The target is a YlbF family regulator from a bacterium of the phylum Gemmatimonadota. Its binding site lies along helices, where aliphatic side chains and a tyrosine sit among glutamines and charged residues. The binder is a nanobody of 115 residues, which meets this surface with all three CDR loops and part of its framework.

Target sequence: MEMSDRDRIFERASEVGRLISQTAEYSYLRSAMRDIDGDEEARTRLDSIRELQEKLIGFLEREEEPPEDLRSELGRLSEEMQTSMRYQSLISAQANFDKLMERVHQSIAEGVKTGEQSRIILPT

Starting nanobody: QVQLQESGGGLVQAGGSLRLSCAVSGIPSGIFNWYWYRQAPGKQRELVAIITGGGITDYADSAKGRFTISRDNTKNTVYLQMDNLKPEDTAVYYCNARLIFLSYWGQGTQVTVSS

Computed backbone of the complex, before any changes:
């Protein structure tokens, strides 16, 4: 059974995913997430922020003014997280991984642009 | 809803300066990583600058030494100071906030640098 051009694209994308998983950026991000998961207080704090943000979004979608205590609680949790070493590690690891992924996306975009230019020359 | 509003764009001569602002509402700015991206006509969006929730900064090679990202949490605002501007800096500039699975974008502000 011959592999289609679509199948080739998906095979290569899977290879890229495997390579990404082997990077230091990915490994550090995984480690930072694991440290949060193993620290019940830190994990609970992140969950609380997520829940409060969802409540805030709900008020804004209904065009209602959010309660003052909701905004104050989000601010308090935010300040506590800014001084947390586990949180600082997570956000640094995330920033580095996001930078890697941006470079991957740029490489894909450049490949598409190069392929478009080569269509006139029939690049088989 | 979360609102990110960019401002400070405009027309400037080469060698000039602009300061972009990203005003934030609906989220606590200090727990997010903040990004400035730009997209020139006909080009892919590219990352320009990062400031983490902890204040660590990083820059694309094209921006190093000329651009400075900063943040004022009391005003819930993120800034991009752009000095020694060049025609190739012409683009729509976007701010973006991320925390794990959350991502919020602004609408963009136009920067045009004439030679």
């Amino acid at each position: 059974m011959e592999m289609s051009d679509r199948d080739r694209i998906f095979e290569r994308a899977s290879e890229v995913g495997r390579l990404i998983s082997q990077t230091a950026e990915y490994s550090y991000l995984r480690s930072a997430m694991r440290d949060i998961d193993g620290d019940e207080e830190a994990r609970t704090r992140l969950d609380s922020i997520r829940e409060l943000q969802e409540k805030l979004i709900g008020f804004l979608e209904r065009e209602e003014e959010p309660p003052e205590d909701l905004r104050s609680e989000l601010g308090r949790l935010s300040e506590e997280m800014q001084t947390s070493m586990r949180y600082q590690s997570l956000i640094s690891a995330q920033a580095n991984f996001d930078k890697l992924m941006e470079r991957v996306h740029q490489s894909i975009a450049e490949g598409v642009k190069t392929g478009e230019q080569s269509r006139i020359i029939l690049p088989t | 809803q979360v609102q990110l509003q960019e401002s400070g764009g405009g027309l400037v001569q080469a060698g000039g300066s602009l300061r972009l602002s990203c005003a934030v509402s609906g989220i606590p700015s200090g727990i997010f990583n903040w990004y400035w991206y730009r997209q020139a006509p006909g080009k892919q969006r590219e990352l320009v600058a990062i400031i983490t929730g902890g204040g660590i900064t990083d820059y694309a090679d094209s921006a190093k030494g000329r651009f400075t990202i900063s943040r004022d949490n009391t005003k819930n605002t993120v800034y991009l100071q752009m000095d020694n501007l060049k025609p190739e800096d012409t683009a729509v500039y976007y701010c973006n906030a991320r925390l794990i699975f959350l991502s919020y974008w602004g609408q963009g502000t136009q920067v045009t640098v004439s030679s």

Residues are numbered sequentially along each chain, not by an antibody scheme. All structures and effects on binding are computed rather than measured. Each candidate is made from, and compared with, the best design so far, called the parent.

The first candidate carries G53S in CDR2, and computed binding goes down. In the parent, Gly53 only grazes the target's Gln82, Gln88 and Ile91, while the serine variant has no reliably predicted pose. Glycine takes up little room and allows unusual backbone angles, and either property may matter beside binder Gly54, whose backbone hydrogen-bonds to Gln88.

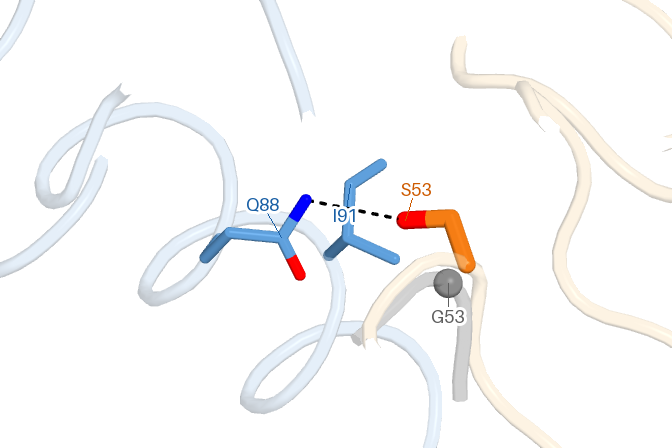
G53S near target Gln88 and Ile91, with the old residue in gray, the new in orange and the target's residues in blue. Throughout, dashed lines are the polar contacts of just the one model drawn; the discussion ignores those that don't recur across predictions.

With D58Y+I100N, computed binding stays about level. In CDR2, Asp58 forms a salt bridge with target Lys99, and tyrosine replaces this with packing against the same lysine. In CDR3, Ile100 rests on target Leu46 and Leu90 and makes a backbone hydrogen bond to Gln94, whereas asparagine makes only glancing contact. Binder Leu99 meanwhile gains contact with target Met81. Gains and losses may cancel, or both swaps may be mild. Neither is kept.

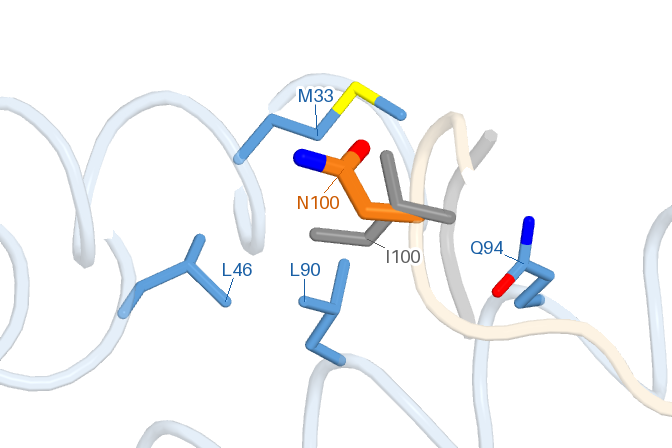
The I100N swap among target Met33, Leu46, Leu90 and Gln94.

I31S, in CDR1, lowers computed binding. Ile31 lies against target Ile49 and Ser78, and its backbone hydrogen-bonds to Tyr87. The variant cannot be placed with confidence, but a reasonable inference is that serine offers too little nonpolar surface for this patch.

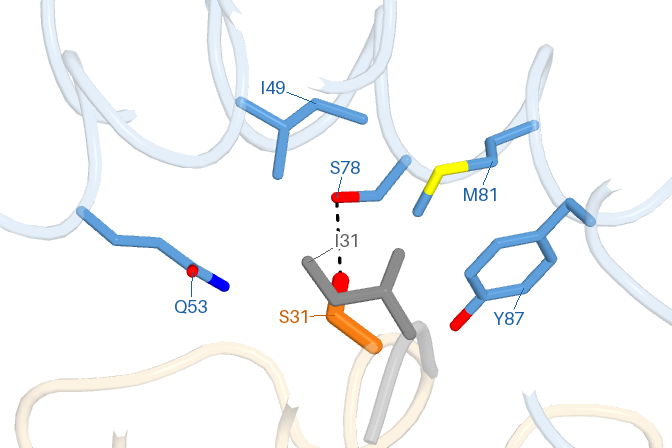
I31S with target Ile49, Gln53, Ser78, Met81 and Tyr87.

The swap I100R sends computed binding down. A long, charged side chain replaces the isoleucine that touches target Leu46 and Leu90, and no dependable pose emerges. Burying a guanidinium group between leucines would cost it its water without supplying a partner, which may explain the result.

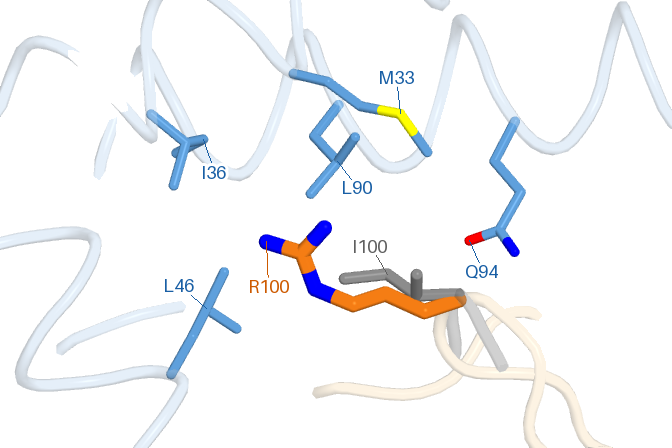
I100R laid onto the parent's pose, near target Met33, Ile36, Leu46, Leu90 and Gln94.

For N33L, in CDR1, computed binding falls. Asn33 both packs against target Ile91 and hydrogen-bonds to its backbone. Leucine is similar in size but has no side-chain group that can make this bond. That loss is a plausible cause, although the variant's pose is uncertain.

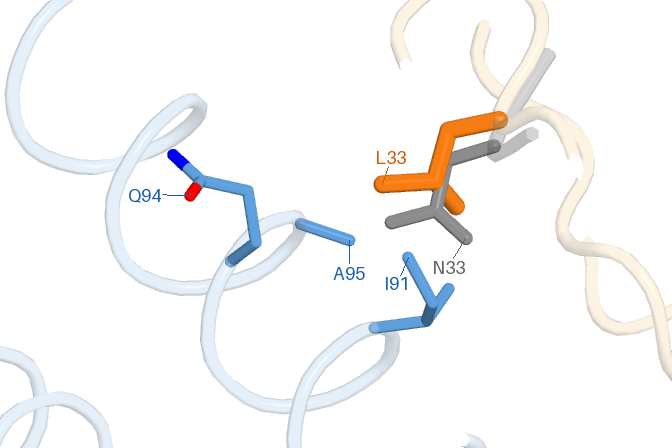
N33L beside target Ile91, Gln94 and Ala95.

I31Y puts an aromatic ring into CDR1, and computed binding goes down. The new contacts cannot be read reliably. Since serine also fares poorly here, the space by target Ile49 and Ser78 seems to call for a nonpolar side chain of moderate size.

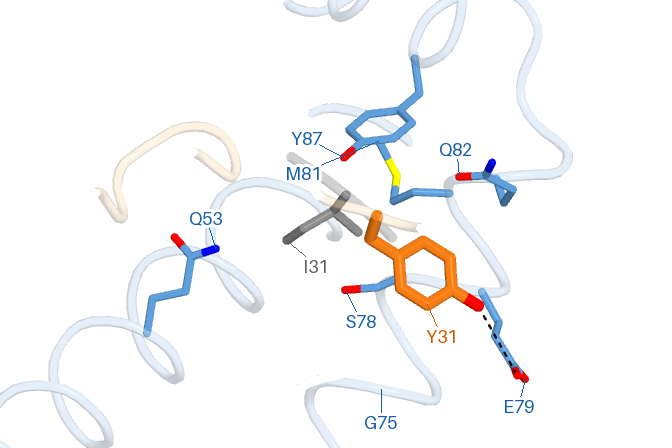
I31Y among target residues including Ser78, Met81, Gln82 and Tyr87.

The pair P28N+I31W reduces computed binding. In the parent, Pro28 sits against target Leu74 and Ser78, so both swaps alter residues that converge on Ser78, and the resulting pose is unresolved. Crowding by tryptophan would agree with the tyrosine result, but its effect cannot be separated from that of the asparagine.

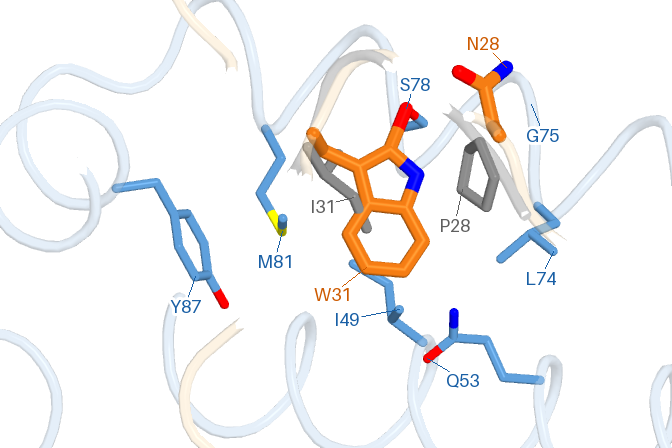
P28N+I31W with target residues including Ile49, Leu74, Ser78 and Tyr87.

With Y35H, computed binding drops. The binder's Tyr35 leans on target Asp98 and hydrogen-bonds to it. Histidine can also donate a hydrogen bond, but it is shorter and may not reach the carboxylate in the same way. There is no trustworthy pose to confirm this.

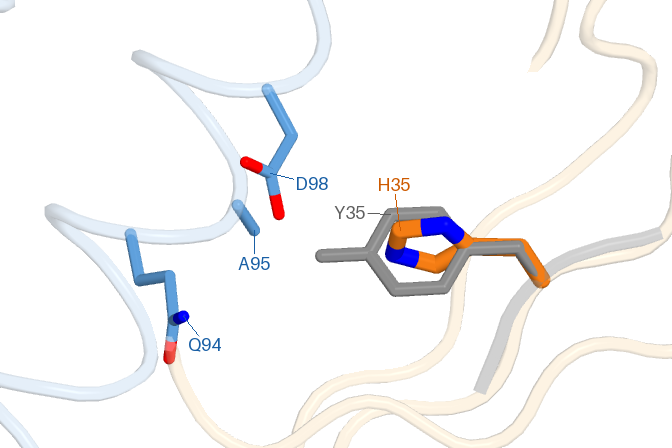
Y35H laid onto the parent's pose, beside target Gln94, Ala95 and Asp98.

N33I takes computed binding down. The placement of the variant is doubtful, but isoleucine, like leucine, lacks the amide that links Asn33 to the backbone of target Ile91. Two differently shaped hydrocarbons now give the same outcome, suggesting that the polar bond matters more than added nonpolar surface.

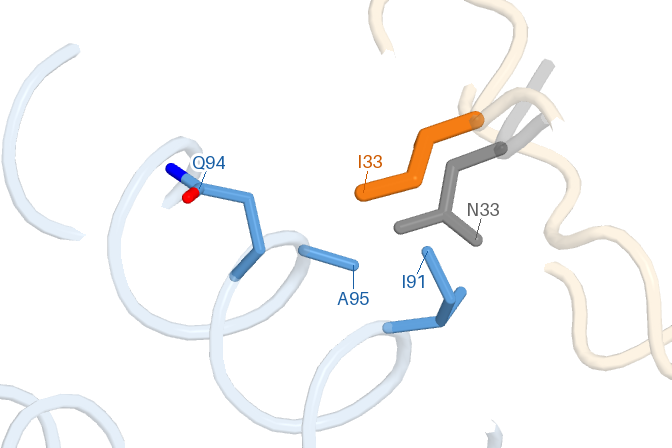
N33I next to target Ile91, Gln94 and Ala95.

The next candidate carries P28V, and computed binding goes up. Valine touches the same target residues as proline, Leu74 and Ser78, so the contacts do not explain the gain. Removing the proline ring frees the backbone and restores an amide hydrogen, which may let CDR1 settle better. This candidate becomes the parent.

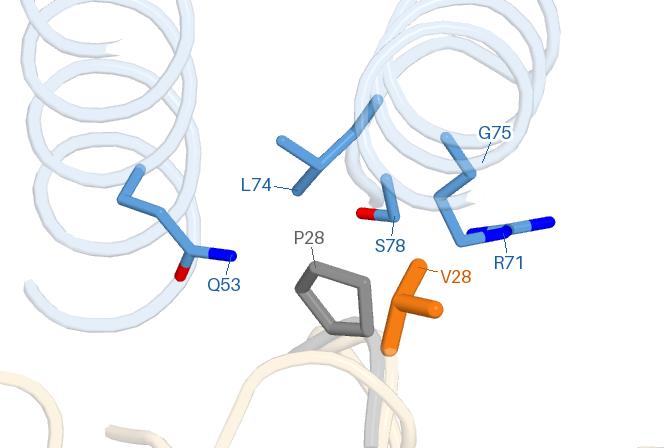
P28V with target Gln53, Arg71, Leu74, Gly75 and Ser78.

F101E, in CDR3, raises computed binding sharply. Phe101 packs against target Arg50, and glutamate turns that contact into a salt bridge. Neighbouring binder Ile100 also regains its packing on target Leu46. An aromatic ring can lie favorably against arginine, but a carboxylate offers both opposite charge and hydrogen-bond acceptors, which appears to suit Arg50 much better. The swap is carried forward with P28V.

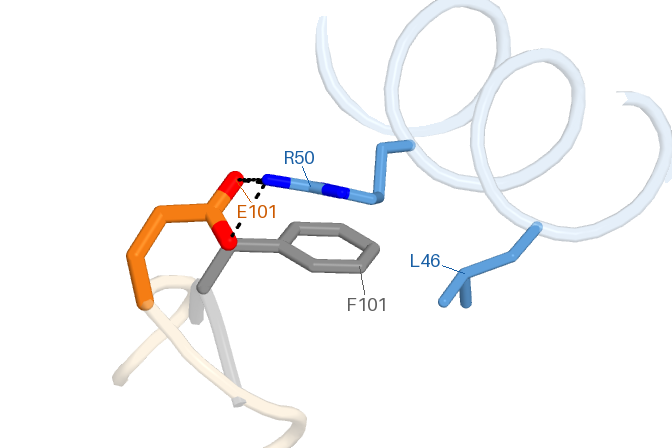
F101E beside target Leu46 and Arg50.

With R98L, computed binding falls steeply. The binder's Arg98, in CDR3, forms a salt bridge with the target's Asp98. Leucine gives this up for packing on target Gln94, and the backbone hydrogen bond from binder Ile100 to Gln94 disappears as well. The charge pair may therefore help position the loop in addition to attracting the target directly.

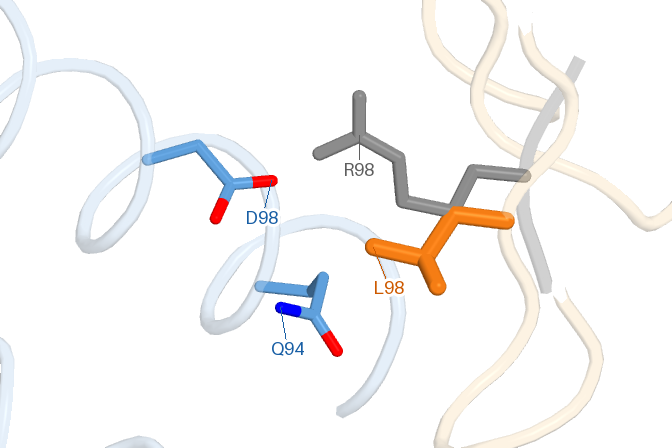
R98L near target Gln94 and Asp98.

F32L, in CDR1, brings computed binding down. Phe32 lies against target Gln53, whereas leucine merely brushes Tyr87, and binder Ile100 loses its packing on target Leu46. The broad ring probably fills space that leucine cannot, and may indirectly support CDR3.

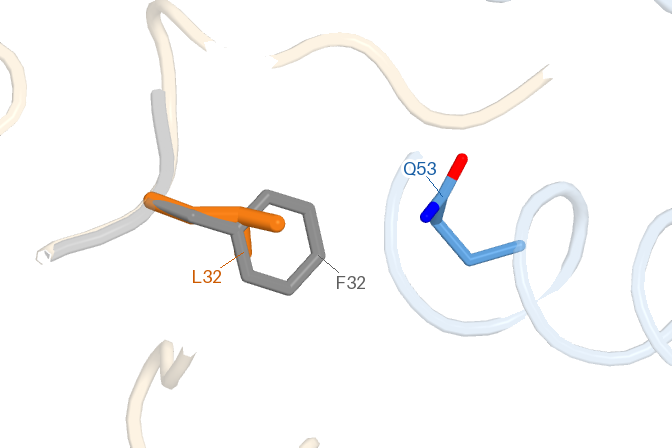
F32L beside target Gln53.

When I31V+I100L are made together, computed binding rises. Ile31 in this parent touches target Ile49, Ser78, Met81 and Gln82. The smaller valine packs on Ser78 and Tyr87 and preserves the backbone hydrogen bond to Tyr87. Leu100 keeps the contacts with target Leu46 and Leu90 and the backbone bond to Gln94, and also reaches Arg50. Elsewhere, binder Leu99 gains packing on target Tyr87, and binder Tyr104 on target Gln53. Both swaps adjust shape while staying aliphatic, which may improve the overall seating, but neither can be credited alone. Both pass into the new parent.

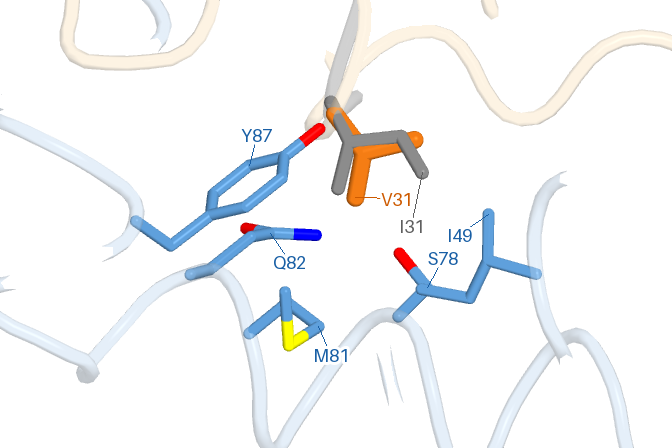
The I31V swap among target Ile49, Ser78, Met81, Gln82 and Tyr87.

I27T+N33R produces a large drop in computed binding. In the parent's CDR1, Ile27 rests on target Gln53 and Asn33 bonds to the backbone of target Ile91. The variant has no credible pose. The loss agrees with the earlier replacements of Asn33, although the smaller, more polar threonine could contribute too.

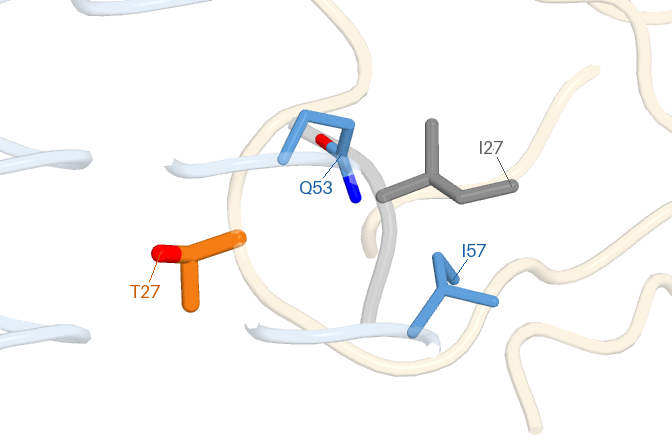
I27T laid onto the parent's pose, near target Gln53 and Ile57.

For T52L, in CDR2, computed binding goes down. Thr52 only skims target Ile91, Ser92 and Ala95. Leucine packs on Ser92, and binder Ile50 gains contact with target Lys99. However, that lysine loses its packing with binder Asp58 and its backbone hydrogen bond with Tyr59, and the backbone bond from binder Val28 to target Gln53 also goes. Filling a local gap seems to shift the nanobody at the expense of other contacts.

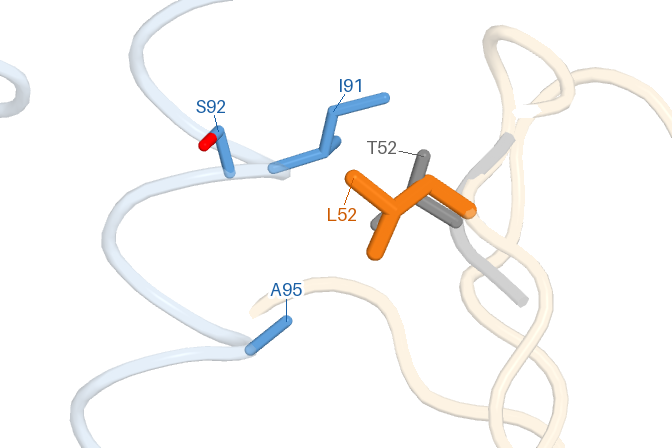
T52L facing target Ile91, Ser92 and Ala95.

Y35K lowers computed binding. Lysine forms a salt bridge with target Asp98 in place of the tyrosine's hydrogen bond and packing. Binder Val2 picks up contact with target Ile57, but the backbone hydrogen bonds from binder Leu47 to target Glu102 and from binder Tyr59 to target Lys99 are lost. Taken with the histidine result, this suggests that tyrosine's shape and reach matter, and that another positive charge adds little where binder Arg98 already pairs with the aspartate.

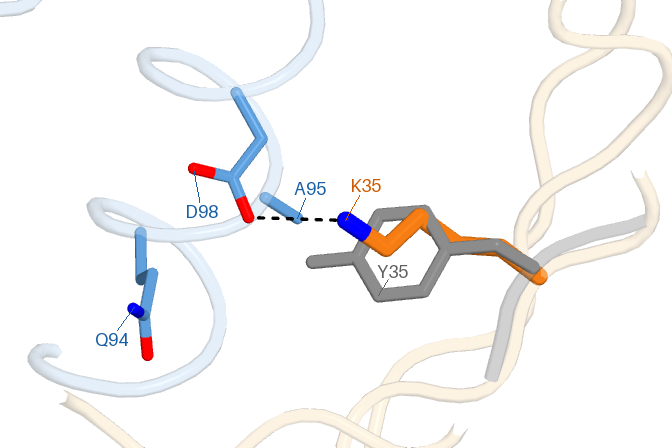
Y35K with target Gln94, Ala95 and Asp98.

With V28Y, computed binding goes far down. Val28 packs on target Leu74 and Ser78 and makes a backbone hydrogen bond to Gln53. Tyrosine lies on Gly75 and Ser78 instead, without that bond. Packing is also lost between binder Val31 and target Tyr87 and between binder Leu100 and target Leu46, as is the bond from binder Tyr59 to target Lys99. The ring is probably too large for the place valine occupies, and the disturbance reaches all three loops.

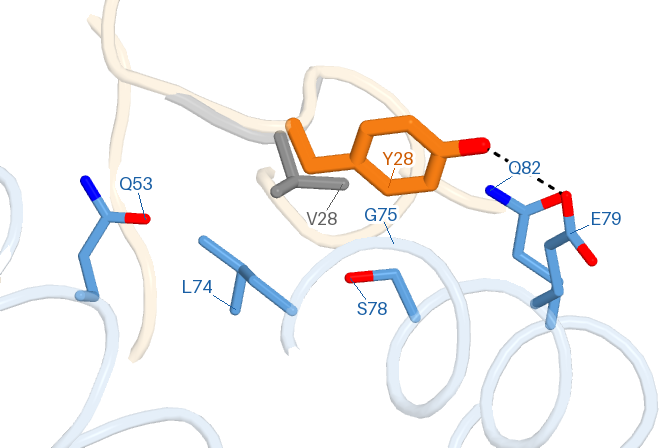
V28Y among target residues including Gln53, Leu74, Gly75 and Ser78.

D58V leaves computed binding essentially unchanged. Valine still packs on target Lys99 but cannot form the salt bridge. Binder Gly30 gains a backbone hydrogen bond to target Gln82, and binder Ile50 and Thr52 gain packing on target Ala95 and Ile91 respectively, while binder Leu99 loses its packing on target Tyr87. This salt bridge appears replaceable, perhaps because other contacts compensate. The parent keeps Asp58.

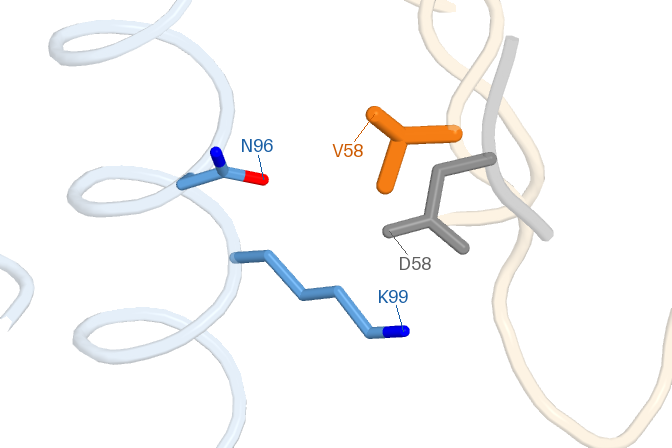
D58V beside target Asn96 and Lys99.

The best design overall is P28V+I31V+I100L+F101E. Its computed binding is far above that of the starting nanobody, and its interface is predicted with confidence.

Final nanobody: QVQLQESGGGLVQAGGSLRLSCAVSGIVSGVFNWYWYRQAPGKQRELVAIITGGGITDYADSAKGRFTISRDNTKNTVYLQMDNLKPEDTAVYYCNARLLELSYWGQGTQVTVSS

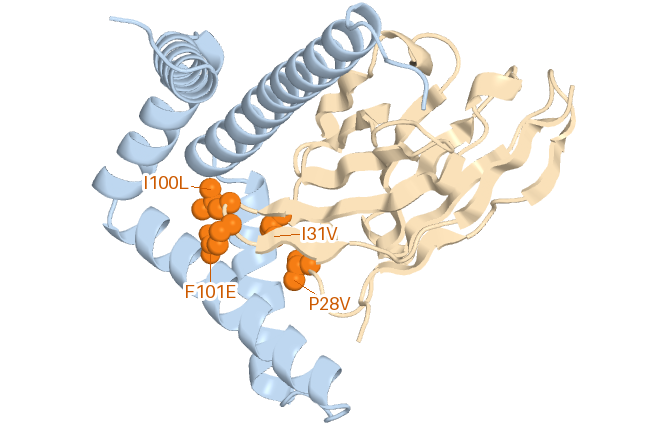
The final complex, with the target in pale blue, the nanobody in pale orange and the side chains that differ from the start as orange spheres.

Against this target, the predictions favor a CDR3 with aliphatic residues held between two charge pairs. Binder Arg98 pairs with target Asp98 and binder Glu101 with target Arg50, and single swaps at these two positions have large computed effects. Between them, Leu99 and Leu100 cover the target's Leu46, Tyr87 and Leu90. In CDR1, the preference is for compact nonpolar residues at positions 28 and 31, around target Ser78, and for phenylalanine at 32, against target Gln53. Asparagine is favored at 33, to bond with the backbone of target Ile91, and tyrosine at 35, to meet target Asp98.

The predictions disfavor large aromatic rings at binder positions 28 and 31, serine at 31, hydrocarbon side chains at 33 or 98, arginine at 100, and added bulk at 52 or 53. Position 58 is more tolerant. A salt bridge is not favored for its own sake, since the one to target Lys99 can be traded away and a new one from position 35 comes with weaker computed binding. The modelled interface does best when a side chain suits its local partner and leaves the surrounding backbone hydrogen bonds in place.